# Side-chain replacements in a minibinder against a ricin B lectin domain

The target was the ricin B lectin domain-containing protein of *Amanita thiersii* Skay4041.

Target sequence: MSLPNGTYLILNVRQNNAALLQDKNDGTPVVAAPPDEKDQKQQWEVTGQGNNYTIRNVSAFMFANNGNRAQAGAALEGRRASQQYKVTETRISGQYTIATTDSRFFWQLADNQTGSSVLLSDAGTDQRSWWIFQRLF

Starting binder sequence: SAEEKLRRIREFKRKEIINFEEAVGVYKAEGASEGEVEEGKREYEEFLETVRARIRELERLAAEERRRRGQ

Folding the sequences together gives this model.
Amino acid sequence: MSLPNGTYLILNVRQNNAALLQDKNDGTPVVAAPPDEKDQKQQWEVTGQGNNYTIRNVSAFMFANNGNRAQAGAALEGRRASQQYKVTETRISGQYTIATTDSRFFWQLADNQTGSSVLLSDAGTDQRSWWIFQRLF
Amino acid sequence: SAEEKLRRIREFKRKEIINFEEAVGVYKAEGASEGEVEEGKREYEEFLETVRARIRELERLAAEERRRRGQ
Repeated sequence: MSLPNGTYLILNVRQNNAALLQDKNDGTPVVAAPPDEKDQKQQWEVTGQGNNYTIRNVSAFMFANNGNRAQAGAALEGRRASQQYKVTETRISGQYTIATTDSRFFWQLADNQTGSSVLLSDAGTDQRSWWIFQRLF
Repeated sequence: SAEEKLRRIREFKRKEIINFEEAVGVYKAEGASEGEVEEGKREYEEFLETVRARIRELERLAAEERRRRGQ
């Protein structure tokens, strides 16, 4: 089921933290924060681009982007250049993976600490790689 | 309720105009090319159109909610 275009919090299923981008600088890491739907740093514009999506931070106007090479351990950062991701519902309704377009690497939070980086992982069936898109409007 | 969501998205839209102007300033201070700035503005306008479309949808839903309450 496709995700409608809109503004969302992106919440990690396992860790119960939201993806947040701290500032408007190119290259700032995307990190975990306690959910706060009123904090624009945790608000993301999710927009369909063909069969994929771009994910742009509302506060920073920077796209979530894993850099030039998709690999395990690569950090998600805020970048001016867009990058497309496959957003795919898991076997659990309402829970999604966010993957590189080659389907090899998935956004993941490894722990529940505030400030931990969102990193790419090769584990797509791990709930640390599953996300809830909570629509704000 | 659709009315509450409508209030929130309208305030969000108002704030986003200011927020985008600040973001353009940061782009330029960080050395973004004229082409990068223009692409960012185009993408922002597409985003605003999505917001406007959602506002129209919420207006329809709010009107429906009012009819149900007023019978």

All structures and outcomes here were predicted rather than measured, and may not reflect real binding.

## 1. Tyrosine 27 to phenylalanine

Applied to the starting binder, our first reference, tyrosine 27 to phenylalanine was predicted to be about neutral for binding. From helix 1, Tyr27 had hydrogen-bonded to the backbone of target Phe61 and rested against target Met62 and Arg80. Phenylalanine touched all three without that bond, suggesting that the hydroxyl was dispensable.

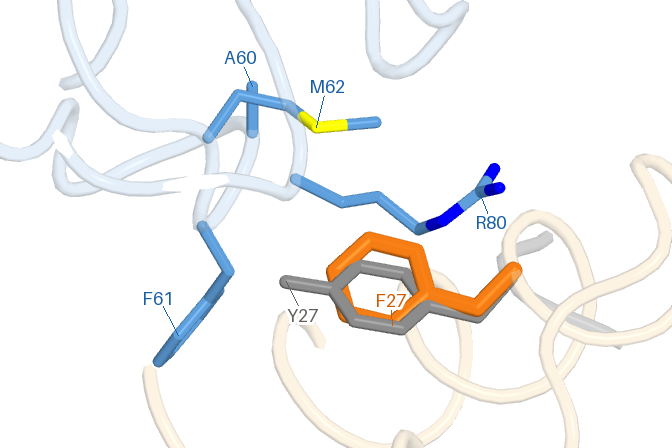
Tyrosine 27 (gray) to phenylalanine (orange), with target Ala60, Phe61, Met62 and Arg80 in blue. Here and below, any dashes link polar atoms that lie close in one sampled model; the text follows the consensus of the predictions, so the two can differ.

## 2. Alanine 23 to serine

With alanine 23 changed to serine, the binder was expected to bind far less tightly. Ala23, on helix 1, had nestled against target Lys24 and Phe61, whereas the variant could not be placed reliably. A hydroxyl may have been costly to bury against these largely nonpolar surfaces.

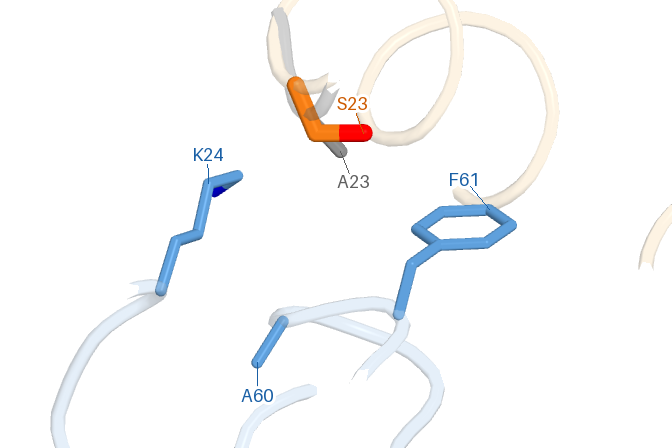
Alanine 23 to serine, overlaid on the reference pose, with target Lys24, Ala60 and Phe61.

## 3. Tyrosine 27 to glutamate

Following the change of tyrosine 27 to glutamate, the modelled complex showed greatly impaired binding. Its geometry was uncertain, but since phenylalanine had been tolerated, the likely cause was trading a ring for a charged group beside target Phe61 and Met62.

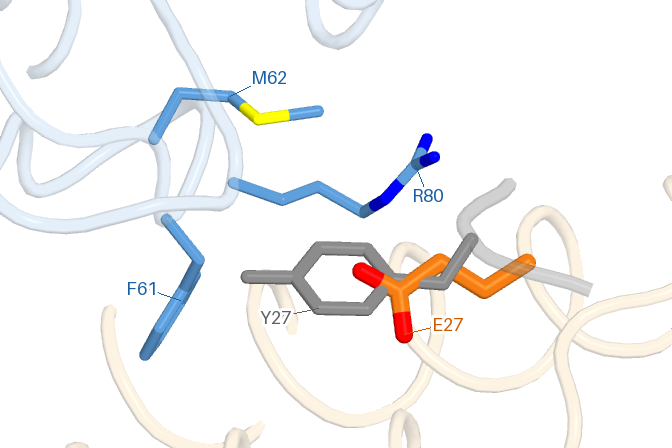
Tyrosine 27 to glutamate, overlaid on the reference pose, with target Phe61, Met62 and Arg80.

## 4. Glutamate 36 to tryptophan

For the glutamate 36 to tryptophan variant, binding was expected to be weaker than the reference's. Glu36, on helix 2, had formed a salt bridge with target Arg80, which a neutral ring could not supply. The new contacts were too uncertain to interpret.

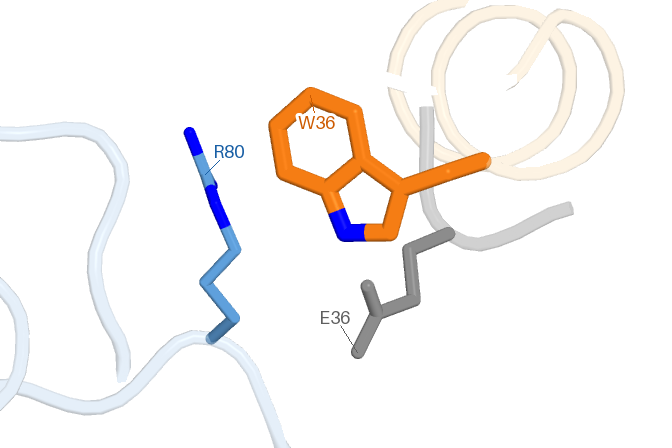
Glutamate 36 to tryptophan, with target Arg80.

## 5. Tyrosine 44 to asparagine

Against the target, the tyrosine 44 to asparagine variant was predicted to perform on par with the reference. This helix 2 position exchanged packing against target Phe61 for a hydrogen bond to target Arg56. Elsewhere, binder Glu16 gained a hydrogen bond to target Gln40, while binder Val26, Tyr27 and Glu30 lost contacts. Gains and losses may have cancelled.

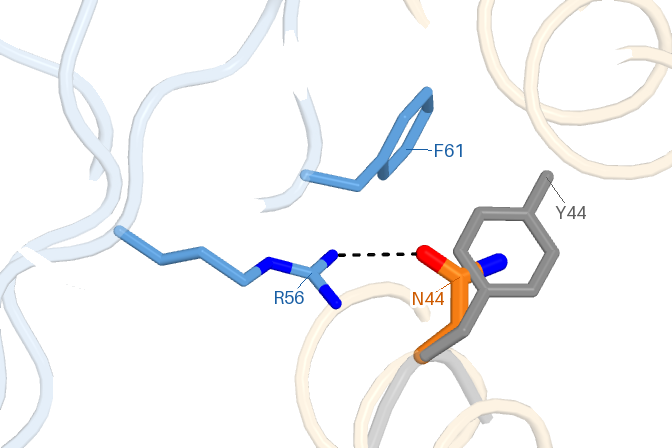
Tyrosine 44 to asparagine, with target Arg56 and Phe61.

## 6. Glutamate 36 to methionine

Applied to the reference, glutamate 36 to methionine was predicted to disfavor binding. No dependable bound arrangement emerged. Two differently shaped neutral residues had now fared worse here, pointing to the lost salt bridge with target Arg80.

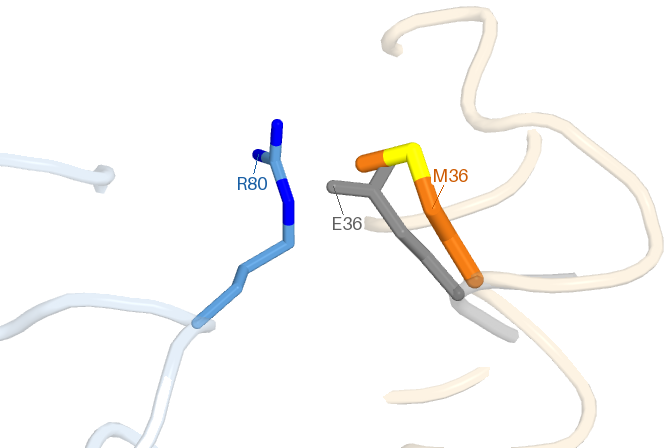
Glutamate 36 to methionine, overlaid on the reference pose, with target Arg80.

## 7. Tyrosine 44 to isoleucine

With tyrosine 44 changed to isoleucine, the binder was expected to bind less tightly. Isoleucine still touched target Phe61 and also reached target Arg56, while binder Thr50 met target Asn5. However, binder Glu16 now lay near target Glu45, and repulsion between them may have outweighed the added packing.

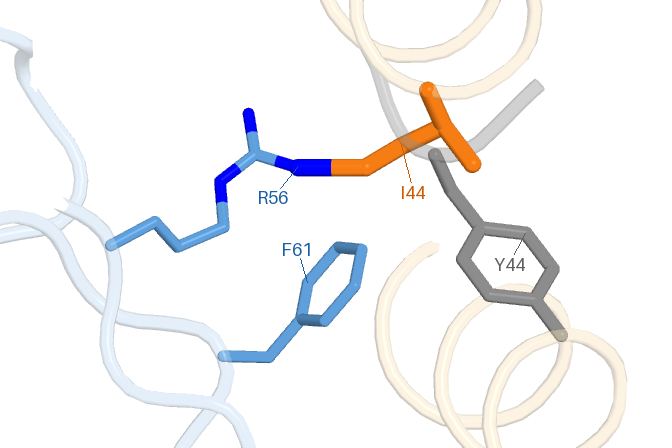
Tyrosine 44 to isoleucine, with target Arg56 and Phe61.

## 8. Isoleucine 9 to alanine

Following the change of isoleucine 9 to alanine, the modelled complex showed improved binding, and this variant replaced the start as the reference. Both side chains met target Phe137 from helix 1, although neighboring binder Arg8 lost its contact with that residue. The smaller side chain perhaps accommodated the ring more easily, but the contacts alone did not explain the gain.

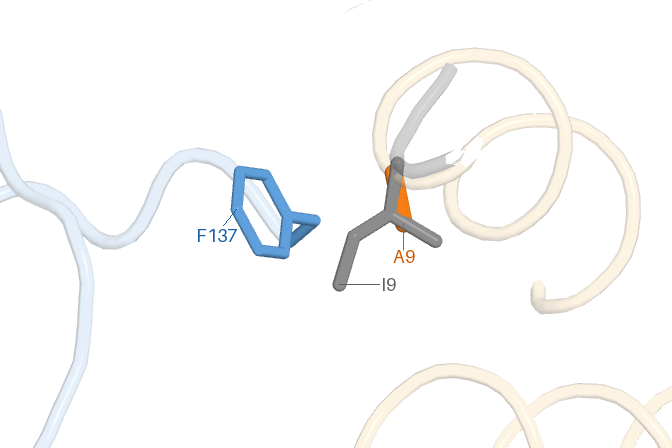
Isoleucine 9 to alanine, with target Phe137.

## 9. Tyrosine 44 to phenylalanine

For the tyrosine 44 to phenylalanine variant, expected binding was on par with the reference's. Either ring leaned on target Phe61, so the hydroxyl seemed to add little. The reference kept tyrosine.

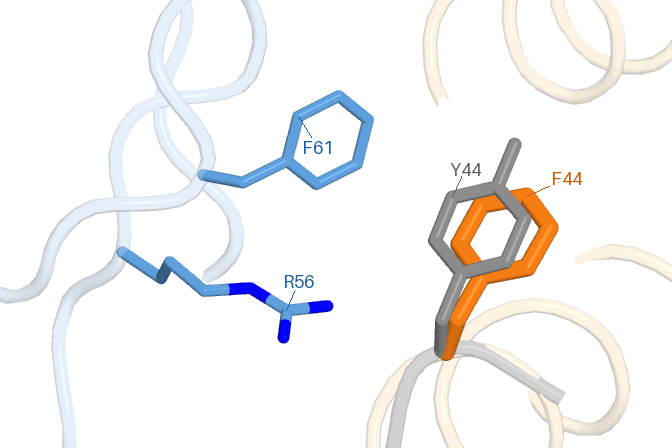
Tyrosine 44 to phenylalanine, with target Arg56 and Phe61.

## 10. Phenylalanine 20 to valine

Against the target, the phenylalanine 20 to valine variant was predicted to perform worse than the reference. Phe20 had reached from helix 1 to target Phe61. Valine made no consistent contact with the target, suggesting that hydrophobicity was insufficient without reach.

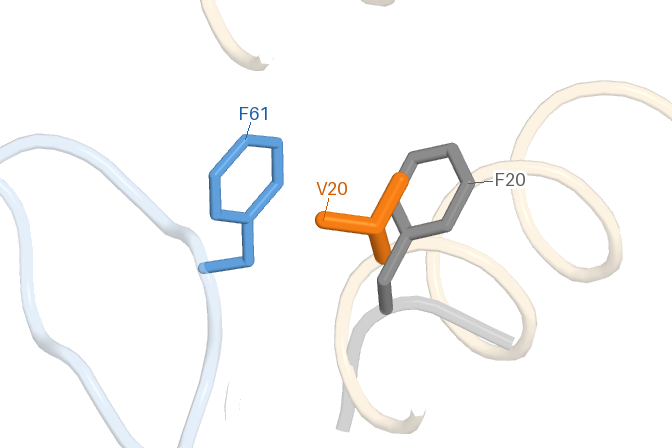
Phenylalanine 20 to valine, with target Phe61.

## 11. Glycine 40 to methionine

Applied to the reference, glycine 40 to methionine was predicted to favor binding strongly, and it was carried forward alongside Ala9. Gly40, on helix 2, had only grazed target Phe61, whereas methionine lay against both Phe61 and target Arg80. Its flexible, nonpolar chain probably filled a gap, and replacing glycine may also have steadied the helix. Binder Asn19 and Val26 gained contacts with target Ser59 and Asn25, respectively, though binder Arg8 lost a salt bridge to target Glu37.

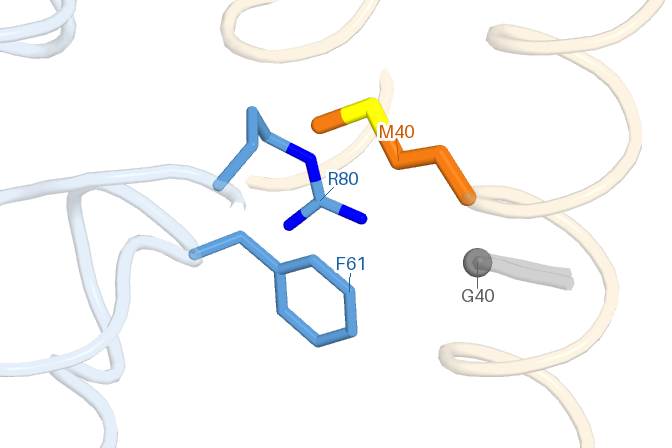
Glycine 40 to methionine, with target Phe61 and Arg80.

## 12. Glutamate 16 to alanine

With glutamate 16 changed to alanine, the binder was expected to bind more tightly, and this variant became the reference. Glu16, on helix 1, had touched target Val58. Now the backbones of binder Ala16 and Phe12 hydrogen-bonded to target Gln40, and binder Lys15 settled against it. Binder Asn19 also gained packing with target Lys24, while binder Glu30 lost its contact with target Asn25. Removing a long, charged side chain may have let the helix sit more snugly.

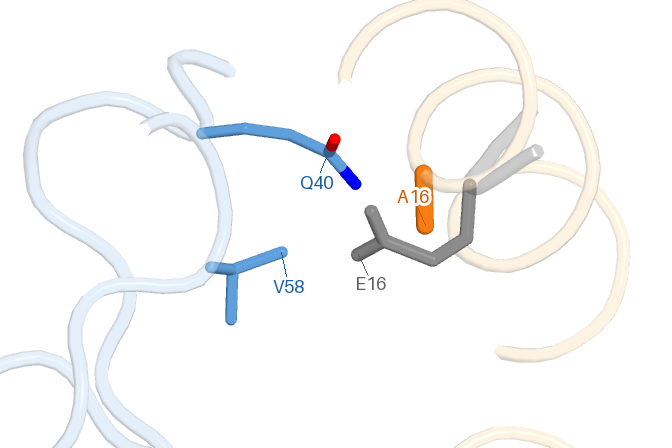
Glutamate 16 to alanine, with target Gln40 and Val58.

## 13. Lysine 15 to aspartate

Following the change of lysine 15 to aspartate, the modelled complex showed essentially unchanged binding, and the reference stood. Lys15, on helix 1, had hydrogen-bonded to the backbone of target Lys38 and lain against target Gln40. Aspartate merely brushed Gln40, so those contacts apparently contributed little.

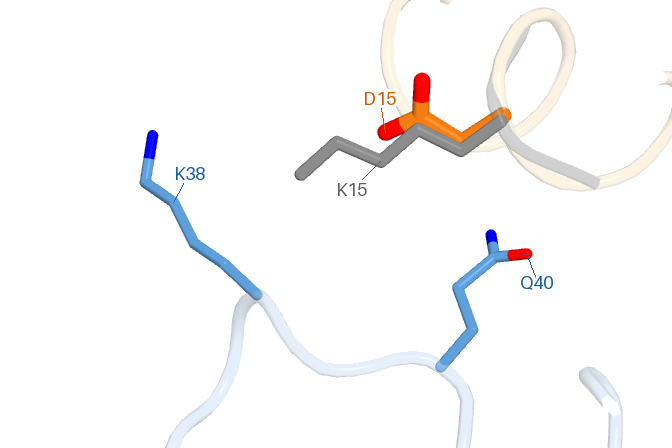
Lysine 15 to aspartate, with target Lys38 and Gln40.

## 14. Arginine 54 to methionine

For the arginine 54 to methionine variant, expected binding roughly matched the reference's, and arginine stayed. From helix 2, Arg54 had touched target Phe137 and hydrogen-bonded to its backbone, but sat near the positive charge of target Arg135. Methionine kept the packing, and relief from repulsion may have offset the lost bond.

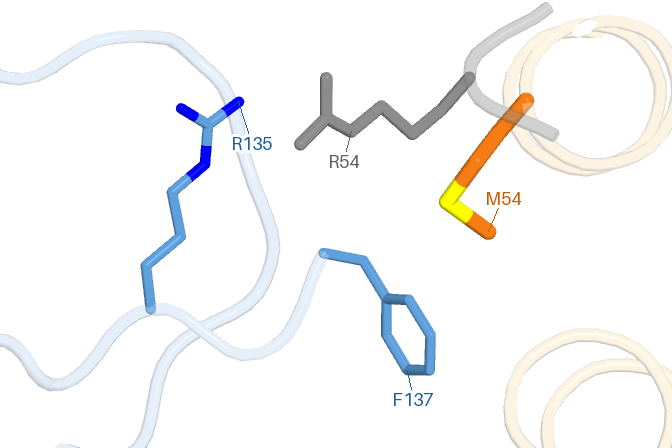
Arginine 54 to methionine, with target Arg135 and Phe137.

## 15. Asparagine 19 to tyrosine

Against the target, the asparagine 19 to tyrosine variant was predicted to perform worse than the reference. Asn19, on helix 1, had hydrogen-bonded to target Lys24, Gln40 and Ser59. Tyrosine simply rested against Gln40, which lost its packing with binder Lys15 and its bond to binder Ala16. The bulky ring probably disrupted a polar network suited to a compact amide.

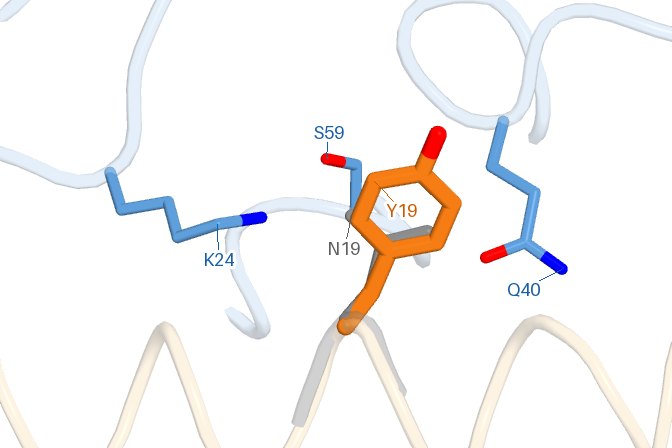
Asparagine 19 to tyrosine, with target Lys24, Gln40 and Ser59.

## 16. Arginine 54 to phenylalanine

Applied to the reference, arginine 54 to phenylalanine was predicted to disfavor binding. Like the tolerated methionine, it kept contact with target Phe137 and lost the hydrogen bond, so the contacts did not explain the difference. A rigid ring may have fitted less well than a flexible chain.

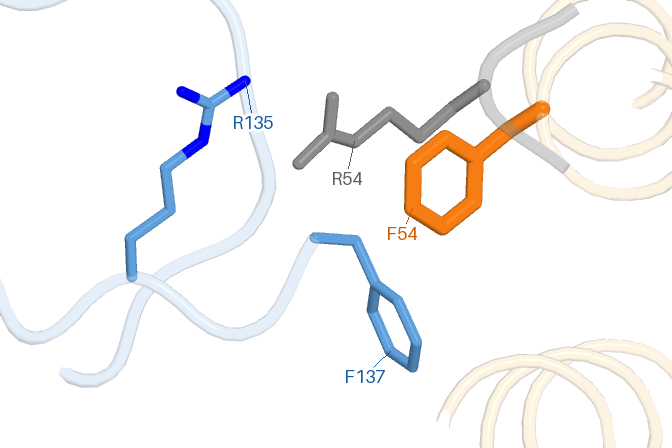
Arginine 54 to phenylalanine, with target Arg135 and Phe137.

## 17. Glutamate 22 to glycine

With glutamate 22 changed to glycine, the binder was expected to bind about as tightly, and the reference was retained. Glu22, on helix 1, had lain against target Lys24 and formed a salt bridge with it. Glycine hardly reached that lysine, and binder Asn19 also stopped packing against it. Salt bridges can contribute little when water competes for both charges, as may have happened here.

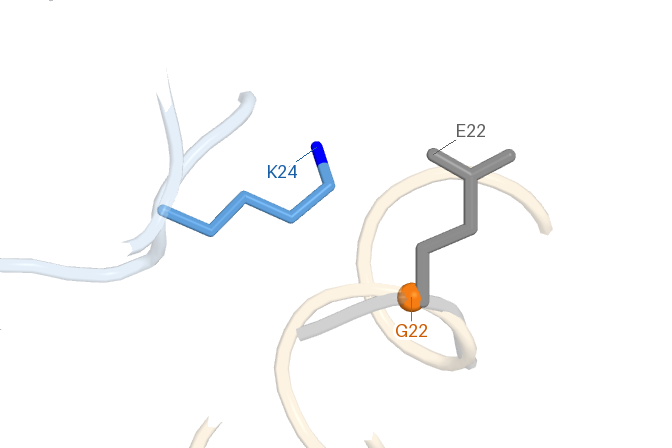
Glutamate 22 to glycine, with target Lys24.

## The final design and the target's preferences

The best design combined isoleucine 9 to alanine, glycine 40 to methionine and glutamate 16 to alanine. It was predicted to bind far better than the start, with a confidently modelled interface.

Final binder sequence: SAEEKLRRAREFKRKAIINFEEAVGVYKAEGASEGEVEEMKREYEEFLETVRARIRELERLAAEERRRRGQ

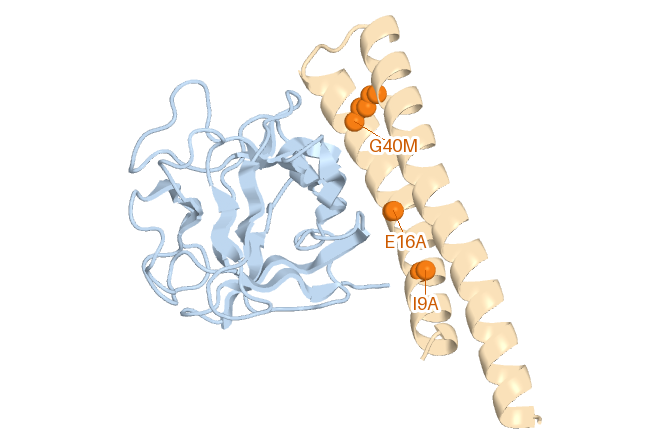
The final complex, with the target pale blue, the binder pale orange and the side chains that differ from the start as orange spheres.

The predictions favored surrounding target Phe61 and Arg80 with substantial side chains: methionine at binder position 40, aromatic rings at 20 and 27, and an acidic residue at 36. Binder position 44 accepted tyrosine, phenylalanine or asparagine. Binder Phe12 and Phe47 added packing, and binder Glu43 paired with target Arg56, but none of these three was varied.

Along helix 1, the predictions favored alanine at 9, 16 and 23, with a compact hydrogen-bonding residue at 19 facing target Lys24, Gln40 and Ser59. Binder position 54 suited a long, flexible chain beside target Phe137, while the original charges at binder positions 15 and 22 appeared dispensable.

The binder replacements to avoid most, by prediction, were serine at 23 and glutamate at 27, followed by valine at 20, isoleucine at 44, nonpolar residues at 36 and aromatic rings at 19 or 54.